Target, a domain-containing protein of the bacterial type II secretion system protein E family: MRLMDMGVEPYLVASTLIGSMAQRLVRKICPKCAAPYQPTAAEVPPDFGLKPGEKIFRGQGCEHCRKTGYRRRSGLYELLVMNDGVSKLINQRASVPDIIAASRESGLRLLREDGWMKVRNGITTVEEVLKCTAL

Starting design, a 90-residue minibinder: SFDFVIKLFEVMKKLLKRYNMNVFVYIEDGNIYVVIYDDDGKPVVIIVTSFDKDGDPITRILVFSNDDDDDEDDNKEIFKEIMEALKDID

Structure prediction before any mutation:
């Protein structure tokens, strides 16, 4: 829609796009009060794929983080690299799930999935990822 | 955060100098658009930045190929340089 305001036709955008990257920011767990915990299945969404006994991290809240449990920010990234298969599906007006599936063969990882990796690595929390990816 | 914006600025500055490209910046509906275009007026890079309720940036970068294979190789290299510069941001 915004590209059309600059006189670029939507199908020309689809045929000329080489790649795109999206970024969102999440708060990082405070390093001074980070603590492991074992979440229940009810505490994470199903797509997180919680494994039995898996521990993740949260900030307990301290003076360093002004009792929020968070300090500073990290980026979540989604990188789409176009290939002929993805371009064909876009020109055919294929469903979003089909386009995503084809893009995964080129290495697509959605913002939410990048977020899940950072949760597992103790960088951020489930809550922060859901806040940025629920829209 | 600011590291992302600083790195993005440095990559754009390098690309504008090396590839002799032009820039157009405008603001619409709370979004900042940075359009980098070639001598034919065709967009090569479009950067769209908005802000969430906390004032943190929400950024999308689009890279295009607008011409034959020779120009496509240059634009693929531009995309690769942007990706490499930005993937190291925490």
């Amino acid at each position: 829609m915004r590209l059309m305001d600059m006189g670029v036709e939507p199908y020309l955008v689809a045929s000329t796009l080489i790649g795109s990257m999206a970024q969102r920011l999440v708060r990082k767990i405070c390093p001074k009060c980070a603590a492991p915990y074992q979440p229940t299945a009810a505490e994470v969404p199903p797509d997180f794929g919680l494994k039995p006994g898996e521990k993740i991290f949260r900030g307990q809240g301290c003076e360093h983080c002004r009792k929020t449990g968070y300090r500073r920010r990290s980026g979540l990234y989604e990188l789409l690299v176009m290939n002929d298969g993805v371009s064909k599906l876009i020109n055919q007006r294929a469903s979003v799930p089909d386009i995503i599936a084809a893009s995964r063969e080129s290495g697509l990882r959605l913002l939410r999935e990048d977020g899940w990796m950072k949760v597992r690595n103790g960088i951020t929390t489930v809550e922060e990822v859901l806040k940025c990816t629920a829209l | 955060s600011f590291d992302f914006v600083i790195k993005l600025f440095e990559v754009m500055k390098k690309l504008l100098k090396r590839y002799n490209m032009n820039v157009f910046v405008y603001i619409e509906d709370g979004n900042i658009y940075v359009v980098i275009y070639d001598d034919d007026g065709k967009p090569v890079v479009i950067i769209v930045t908005s802000f969430d309720k906390d004032g943190d940036p929400i950024t999308r970068i689009l890279v295009f190929s607008n011409d034959d294979d020779d120009d496509e190789d240059d634009n693929k290299e531009i995309f690769k340089e942007i990706m490499e510069a930005l993937k190291d941001i925490d």

The site centers on a target strand running from I18 to L25. Binder strand 4 pairs with it, through backbone hydrogen bonds from T59, I61, V63 and the adjoining loop residue S65 to the target stretch between Q23 and T16. Binder helix 2 lies against target I18, M21 and L79, while binder D54 and D56 form salt bridges with target K131 and R73.

All structures and binding changes here are computational predictions, not observations. Each mutant is compared with the template, the best design up to that point.

## Mutant 1: F4Y+T59V

With F4Y+T59V, predicted binding holds steady. Binder F4, in helix 1, packs against target Q23, whereas Y4 only grazes it. V59 keeps the backbone hydrogen bond to Q23, which does not require threonine's hydroxyl. The starting design remains the template.

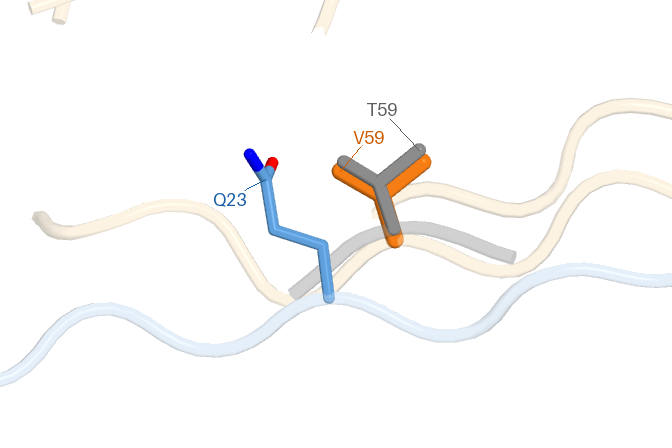
T59V beside target Q23, with the old side chain gray, the new one orange and target residues blue. In every panel, a dashed line is a polar contact in that particular model; the discussion ignores those that don't recur across predictions.

## Mutant 2: D56F+N75D

Modelling D56F+N75D suggests poorer binding. In the template, binder D56 rests on target L25 and R73 and pairs with the arginine's charge, while N75 in helix 2 brushes target I18. The mutant cannot be placed with confidence, so its contacts do not reveal whether the aromatic ring, the relocated charge or both are responsible. Neither substitution is kept.

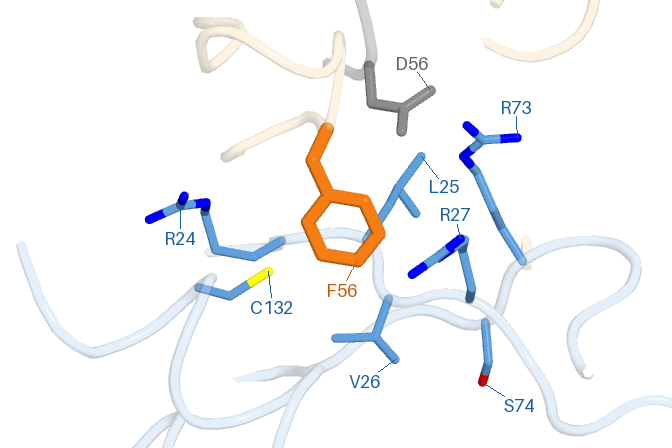
D56F near target L25, R73 and S74, with the mutant laid onto the earlier pose.

## Mutant 3: M83I

As a result of M83I, predicted affinity is gained. Both side chains pack against target L79 from helix 2, and binder D56 loses its contact with target L25, so the contacts alone do not explain the gain. A shorter, less flexible side chain may fit this hydrophobic patch better. This mutant becomes the template.

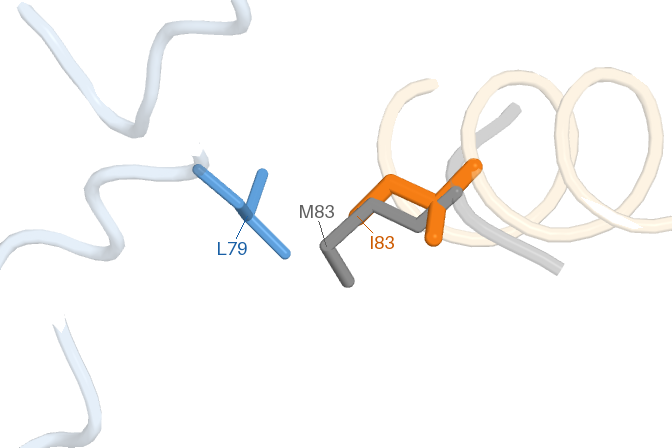
M83I beside target L79.

## Mutant 4: I61L+L86I

With I61L+L86I, computed affinity holds. Binder L61 preserves both the backbone bond and the packing with target M21. In helix 2, I86 still touches M21 and adds packing and a backbone-mediated hydrogen bond with target Y77, while binder D90 reaches target S74 and G75. These extra contacts bring no net benefit, and the template is unchanged.

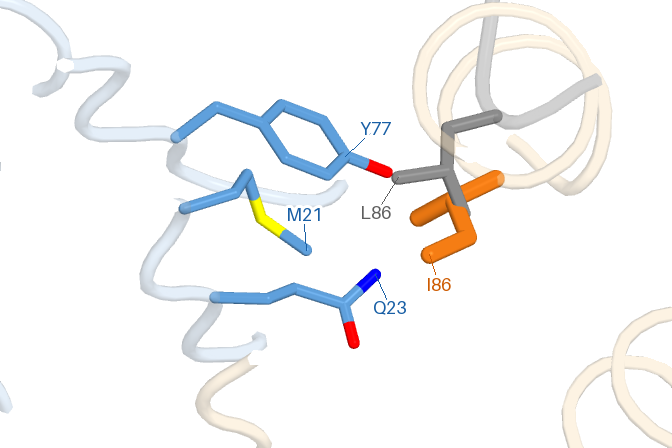
L86I among target M21, Q23 and Y77.

## Mutant 5: F4Y+I61V

Swapping in F4Y+I61V is expected to give a much stronger binder. Binder Y4 now hydrogen-bonds to target Q23, and the smaller V61 retains the backbone bond and packing with target M21. Binder V35 and Y37 gain contacts with target M6, as does P43 with target G7, although D56 stops packing on target R73.

F4Y made no such hydrogen bond in mutant 1, so valine may let the binder settle into a position that the tyrosine can exploit. Neither substitution is tested alone, and both enter the template.

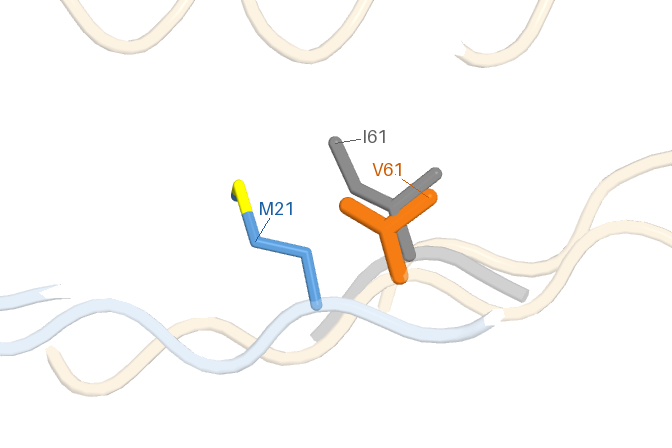
I61V beside target M21.

## Mutant 6: D56G

With D56G, binding is unchanged in the model. Glycine removes the salt bridge to target R73, and the one between binder D54 and target K131 also disappears. These charge pairs seem to contribute little, which makes the missing salt bridge an unlikely sole explanation for mutant 2. The template keeps D56.

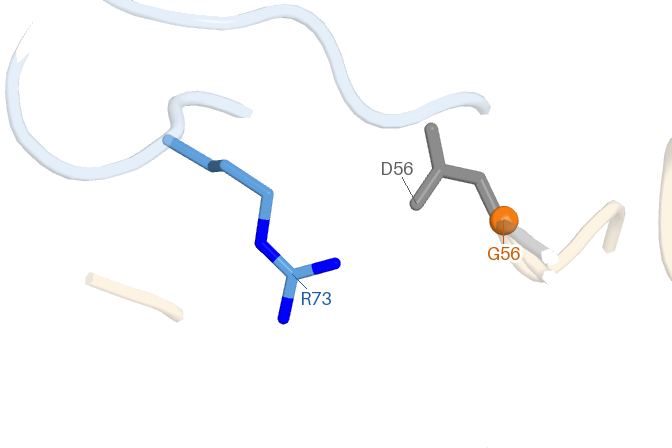
D56G beside target R73.

## Mutant 7: T59V+D90V

Modelling T59V+D90V suggests better binding. Binder V59 maintains the backbone bond to target Q23. At the binder's C-terminus, D90 only skims target R72 and R73, whereas V90 packs against target L25 and S74. Binder L86 meanwhile loses its contacts with target M21 and Q23. New nonpolar packing is a plausible source of the gain, but valine's preference for strands could also help at position 59. Both substitutions are carried forward.

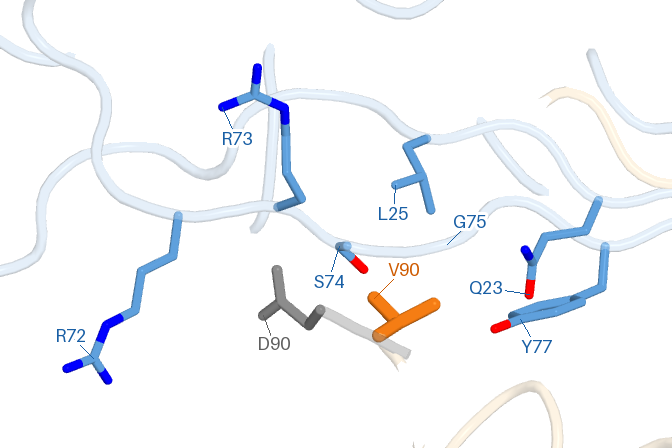
D90V near target L25, R72, R73 and S74.

## Mutant 8: V59L+K76Y

As a result of V59L+K76Y, predicted affinity is lost. Binder L59 keeps the backbone bond to target Q23 and adds packing there, and Y76 in helix 2 lies against target I18 as lysine did. The contacts do not account for the decline. Leucine's lower strand preference or tyrosine's bulk might contribute. The template stands.

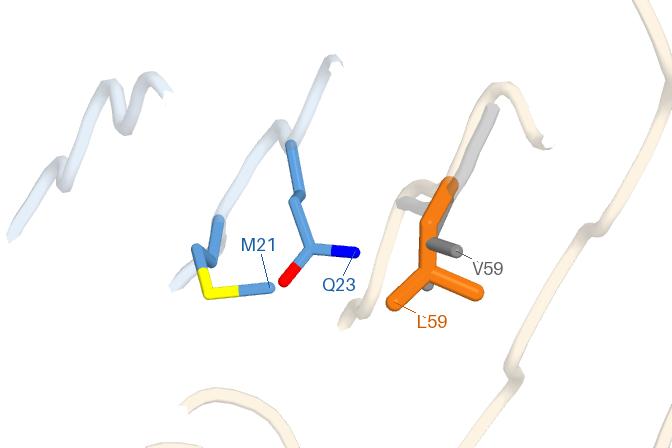
V59L beside target M21 and Q23.

## Mutant 9: F64Y+N75K

With F64Y+N75K, computed affinity stays about level. At the end of strand 4, Y64 retains phenylalanine's packing on target T16 and L17, extends to target Y11 and L12, and hydrogen-bonds to the Y11 backbone. Binder K75 packs on target I18, which asparagine hardly reaches. The broader footprint offers no clear advantage and is not adopted.

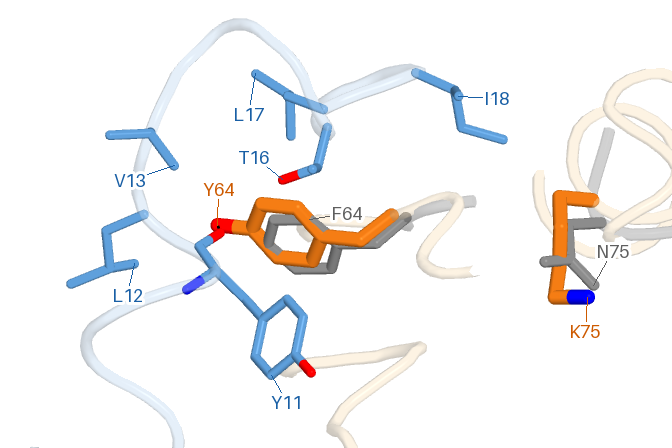
F64Y+N75K near target Y11, L12, T16, L17 and I18.

## Mutant 10: F64V+N75D

Swapping in F64V+N75D is predicted to leave a weaker binder. Binder V64 still touches target T16 and L17, but presumably covers them less fully than an aromatic ring. Binder D75 brings a short, charged side chain against hydrophobic target I18. N75D also appears in the unfavorable mutant 2, though never alone, so either substitution could be costly. Both are dropped.

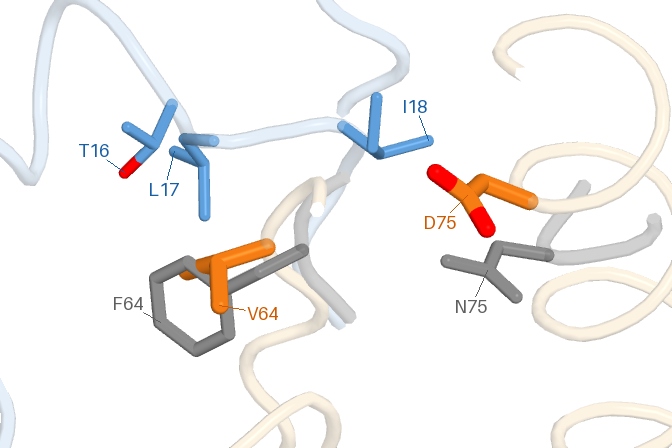
F64V+N75D beside target T16, L17 and I18.

## Mutant 11: V48F+I58F

With V48F+I58F, modelled binding holds steady. Binder position 48, in strand 3, has no persistent target contact with either side chain. F58 keeps isoleucine's packing on target R24 and extends to target A22. Binder R60 gains a hydrogen bond to target S20 and a salt bridge to target E78, while packing on target M21 is gained by L86 and lost by V61. The larger side chains appear to be accommodated without benefit, and the template is retained.

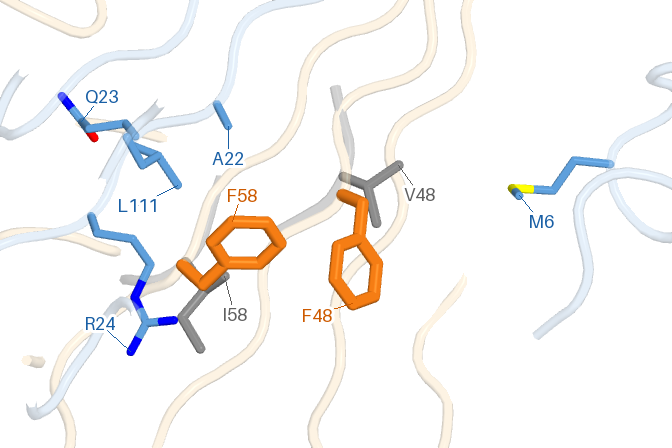
V48F+I58F with target M6, A22, Q23, R24 and L111.

## Mutant 12: V48L+I83P

Modelling V48L+I83P suggests improved binding. Binder L48, like valine, makes no lasting target contact. In the template, I83 lies against target M21, whereas P83 packs on target Y77 and L79. Binder R60 and S65 gain hydrogen bonds to target S20 and the T16 backbone, and N75 meets target I18, while K87 leaves target Y77.

Proline usually disrupts helices, but here its compact ring or a local bend may seat helix 2 better. An indirect effect of L48 is also possible. The pair joins the template.

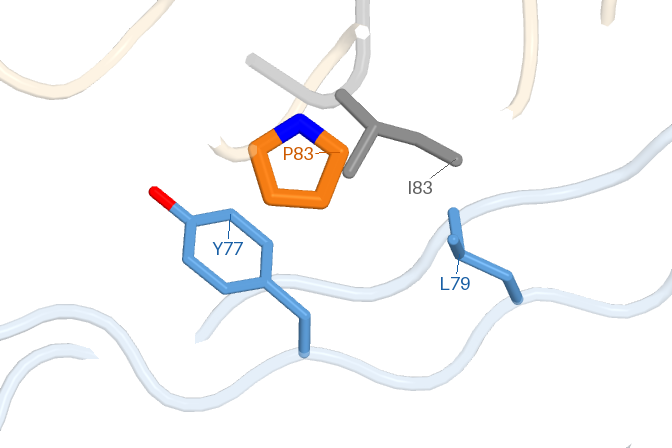
I83P beside target Y77 and L79, with the old binder laid onto the new pose.

## Mutant 13: P57Q+L62M

As a result of P57Q+L62M, much of the predicted affinity is lost. Binder Q57 still packs on target L25, and M62 keeps target L3 while exchanging S20 for L17. Binder S65 loses a hydrogen bond to the target T16 backbone, and L86 gains target Y77. These modest shifts do not explain so large a drop. Proline may help hold the start of strand 4 in shape, although methionine could also fit poorly. The mutant is discarded.

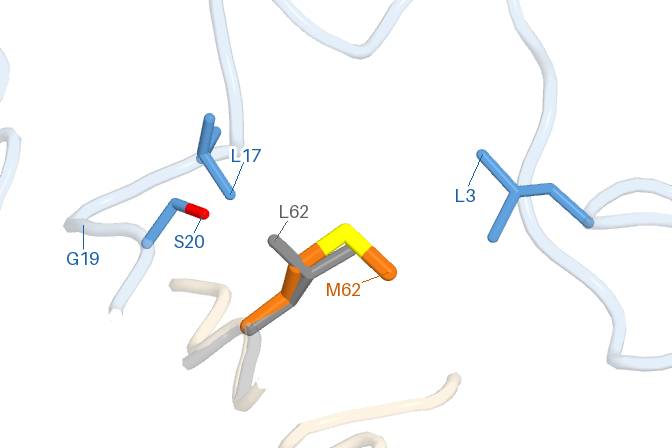
L62M among target L3, L17, G19 and S20.

## Mutant 14: D52P

With D52P, computed affinity holds. Proline in binder strand 3 removes the salt bridge to target R24, while binder D56 regains packing on target L25 and R73. As in mutant 6, a charge pair appears dispensable, although the recovered packing may compensate here. The template keeps D52.

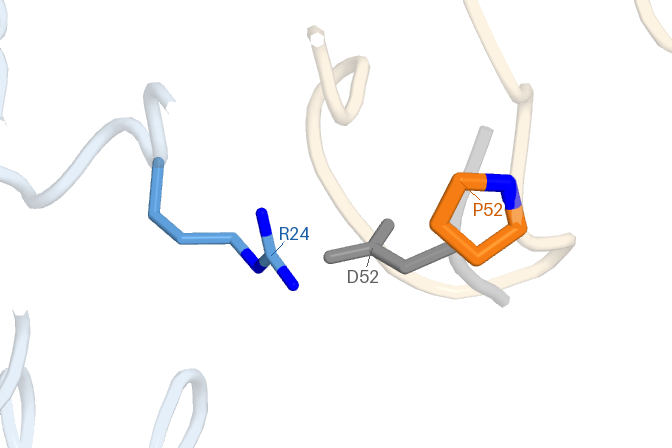
D52P beside target R24.

## Mutant 15: D29Y+P83M

Swapping in D29Y+P83M is expected to leave a far weaker binder. Binder position 29 is in a loop and has no stable target contact before or after. M83 packs on target M21 and L79, giving up proline's contact with Y77. Binder D56 and K87 gain packing, but hydrogen bonds from Y4 to target Q23 and from S65 to target T16 are lost, as is the contact of N75 with target I18.

Together with mutant 3, this suggests that methionine is too long at position 83, although D29Y may share the cost. Neither substitution is retained.

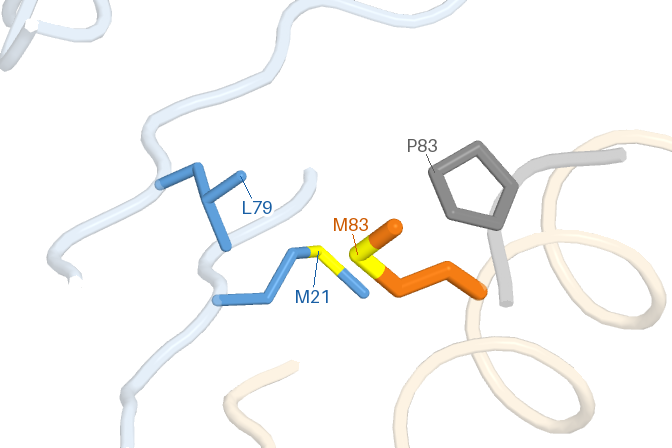
P83M beside target M21 and L79, with the old binder laid onto the new pose.

## Mutant 16: L62N

With L62N, predicted binding is essentially unchanged. Binder L62 packs on target L3 and S20, whereas N62 hydrogen-bonds to S20, and binder P43 loses contact with target V8. The polar bond may offset the lost packing. This tolerance hints that P57Q matters in mutant 13, but it does not establish how methionine behaves at position 62. The template keeps leucine.

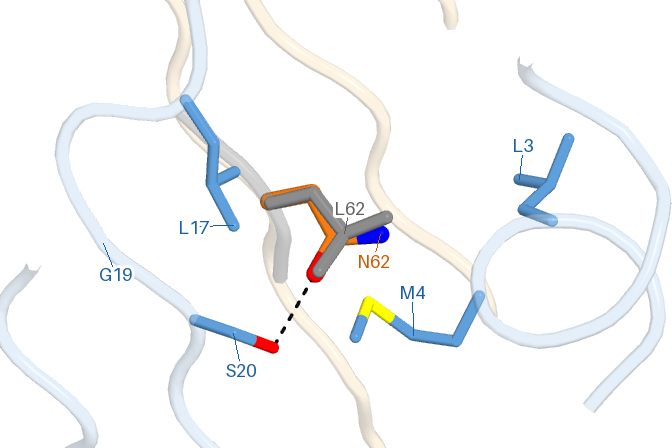
L62N among target L3, L17, G19 and S20.

## Mutant 17: P57E+F79Y

Modelling P57E+F79Y suggests much poorer binding. In the template, binder P57 rests on target L25, and F79 in helix 2 covers target G19, S20, M21, L79 and V81. The mutant adopts a different pose, in which neither new residue holds a target contact. A hydroxyl may be hard to bury in the largely nonpolar patch under F79, and replacing P57 again accompanies a large decline. The two effects cannot be separated, and the template stays.

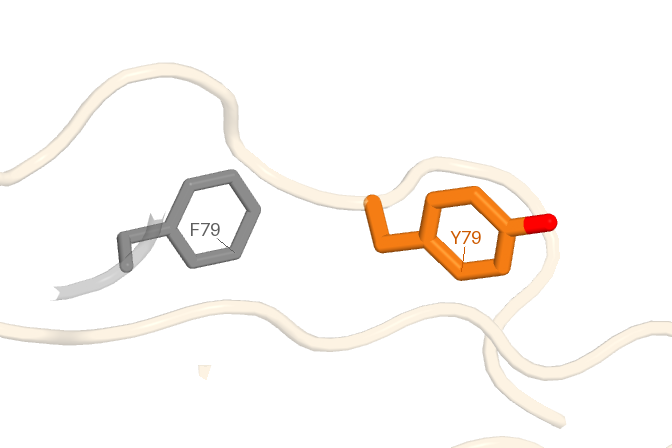
F79Y with the old binder laid onto the new pose, where no target residue is close enough to be drawn.

## The resulting design

The best design is mutant 12, which carries F4Y+V48L+T59V+I61V+M83P+D90V relative to the start. It is predicted to bind far better than the starting design, with a confidently modelled interface.

Final sequence: SFDYVIKLFEVMKKLLKRYNMNVFVYIEDGNIYVVIYDDDGKPVVIILTSFDKDGDPIVRVLVFSNDDDDDEDDNKEIFKEIPEALKDIV

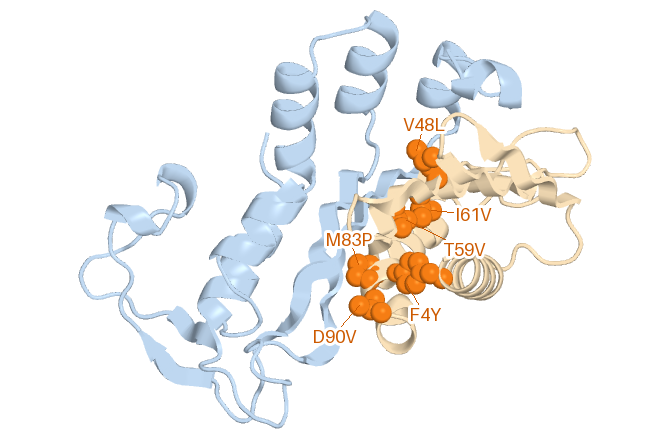
The final complex, with the target pale blue, the binder pale orange and side chains that differ from the start as orange spheres.

## What the predictions favor

The predictions favor a binder strand paired with target T16 to Q23 through the backbone of binder positions 59, 61, 63 and 65. Small, branched valines suit positions 59 and 61, and the largest gain combines V61 with a Y4 hydrogen bond to target Q23. Proline is preferred at 57, against target L25, and an aromatic ring at 64, against target T16 and L17. Position 62 accepts either leucine packing or an asparagine hydrogen bond at target S20.

Alongside the strand, the favored design covers target M21, Y77, L79 and V81 with nonpolar side chains from helix 2, notably phenylalanine at 79 and a compact residue at 83, where isoleucine and proline both feature in gains. A valine at 90 extends the packing to target L25 and S74. The salt bridges from binder D52, D54 and D56 appear optional, and added contacts alone do not reliably improve predicted binding.

The clearest thing to avoid is methionine at 83. Replacing P57 and introducing D75 each recur in unfavorable mutants, while Y29, F56, L59, M62, V64, Y76 and Y79 each appear in one. All of these latter changes occur in pairs, so their individual costs remain uncertain.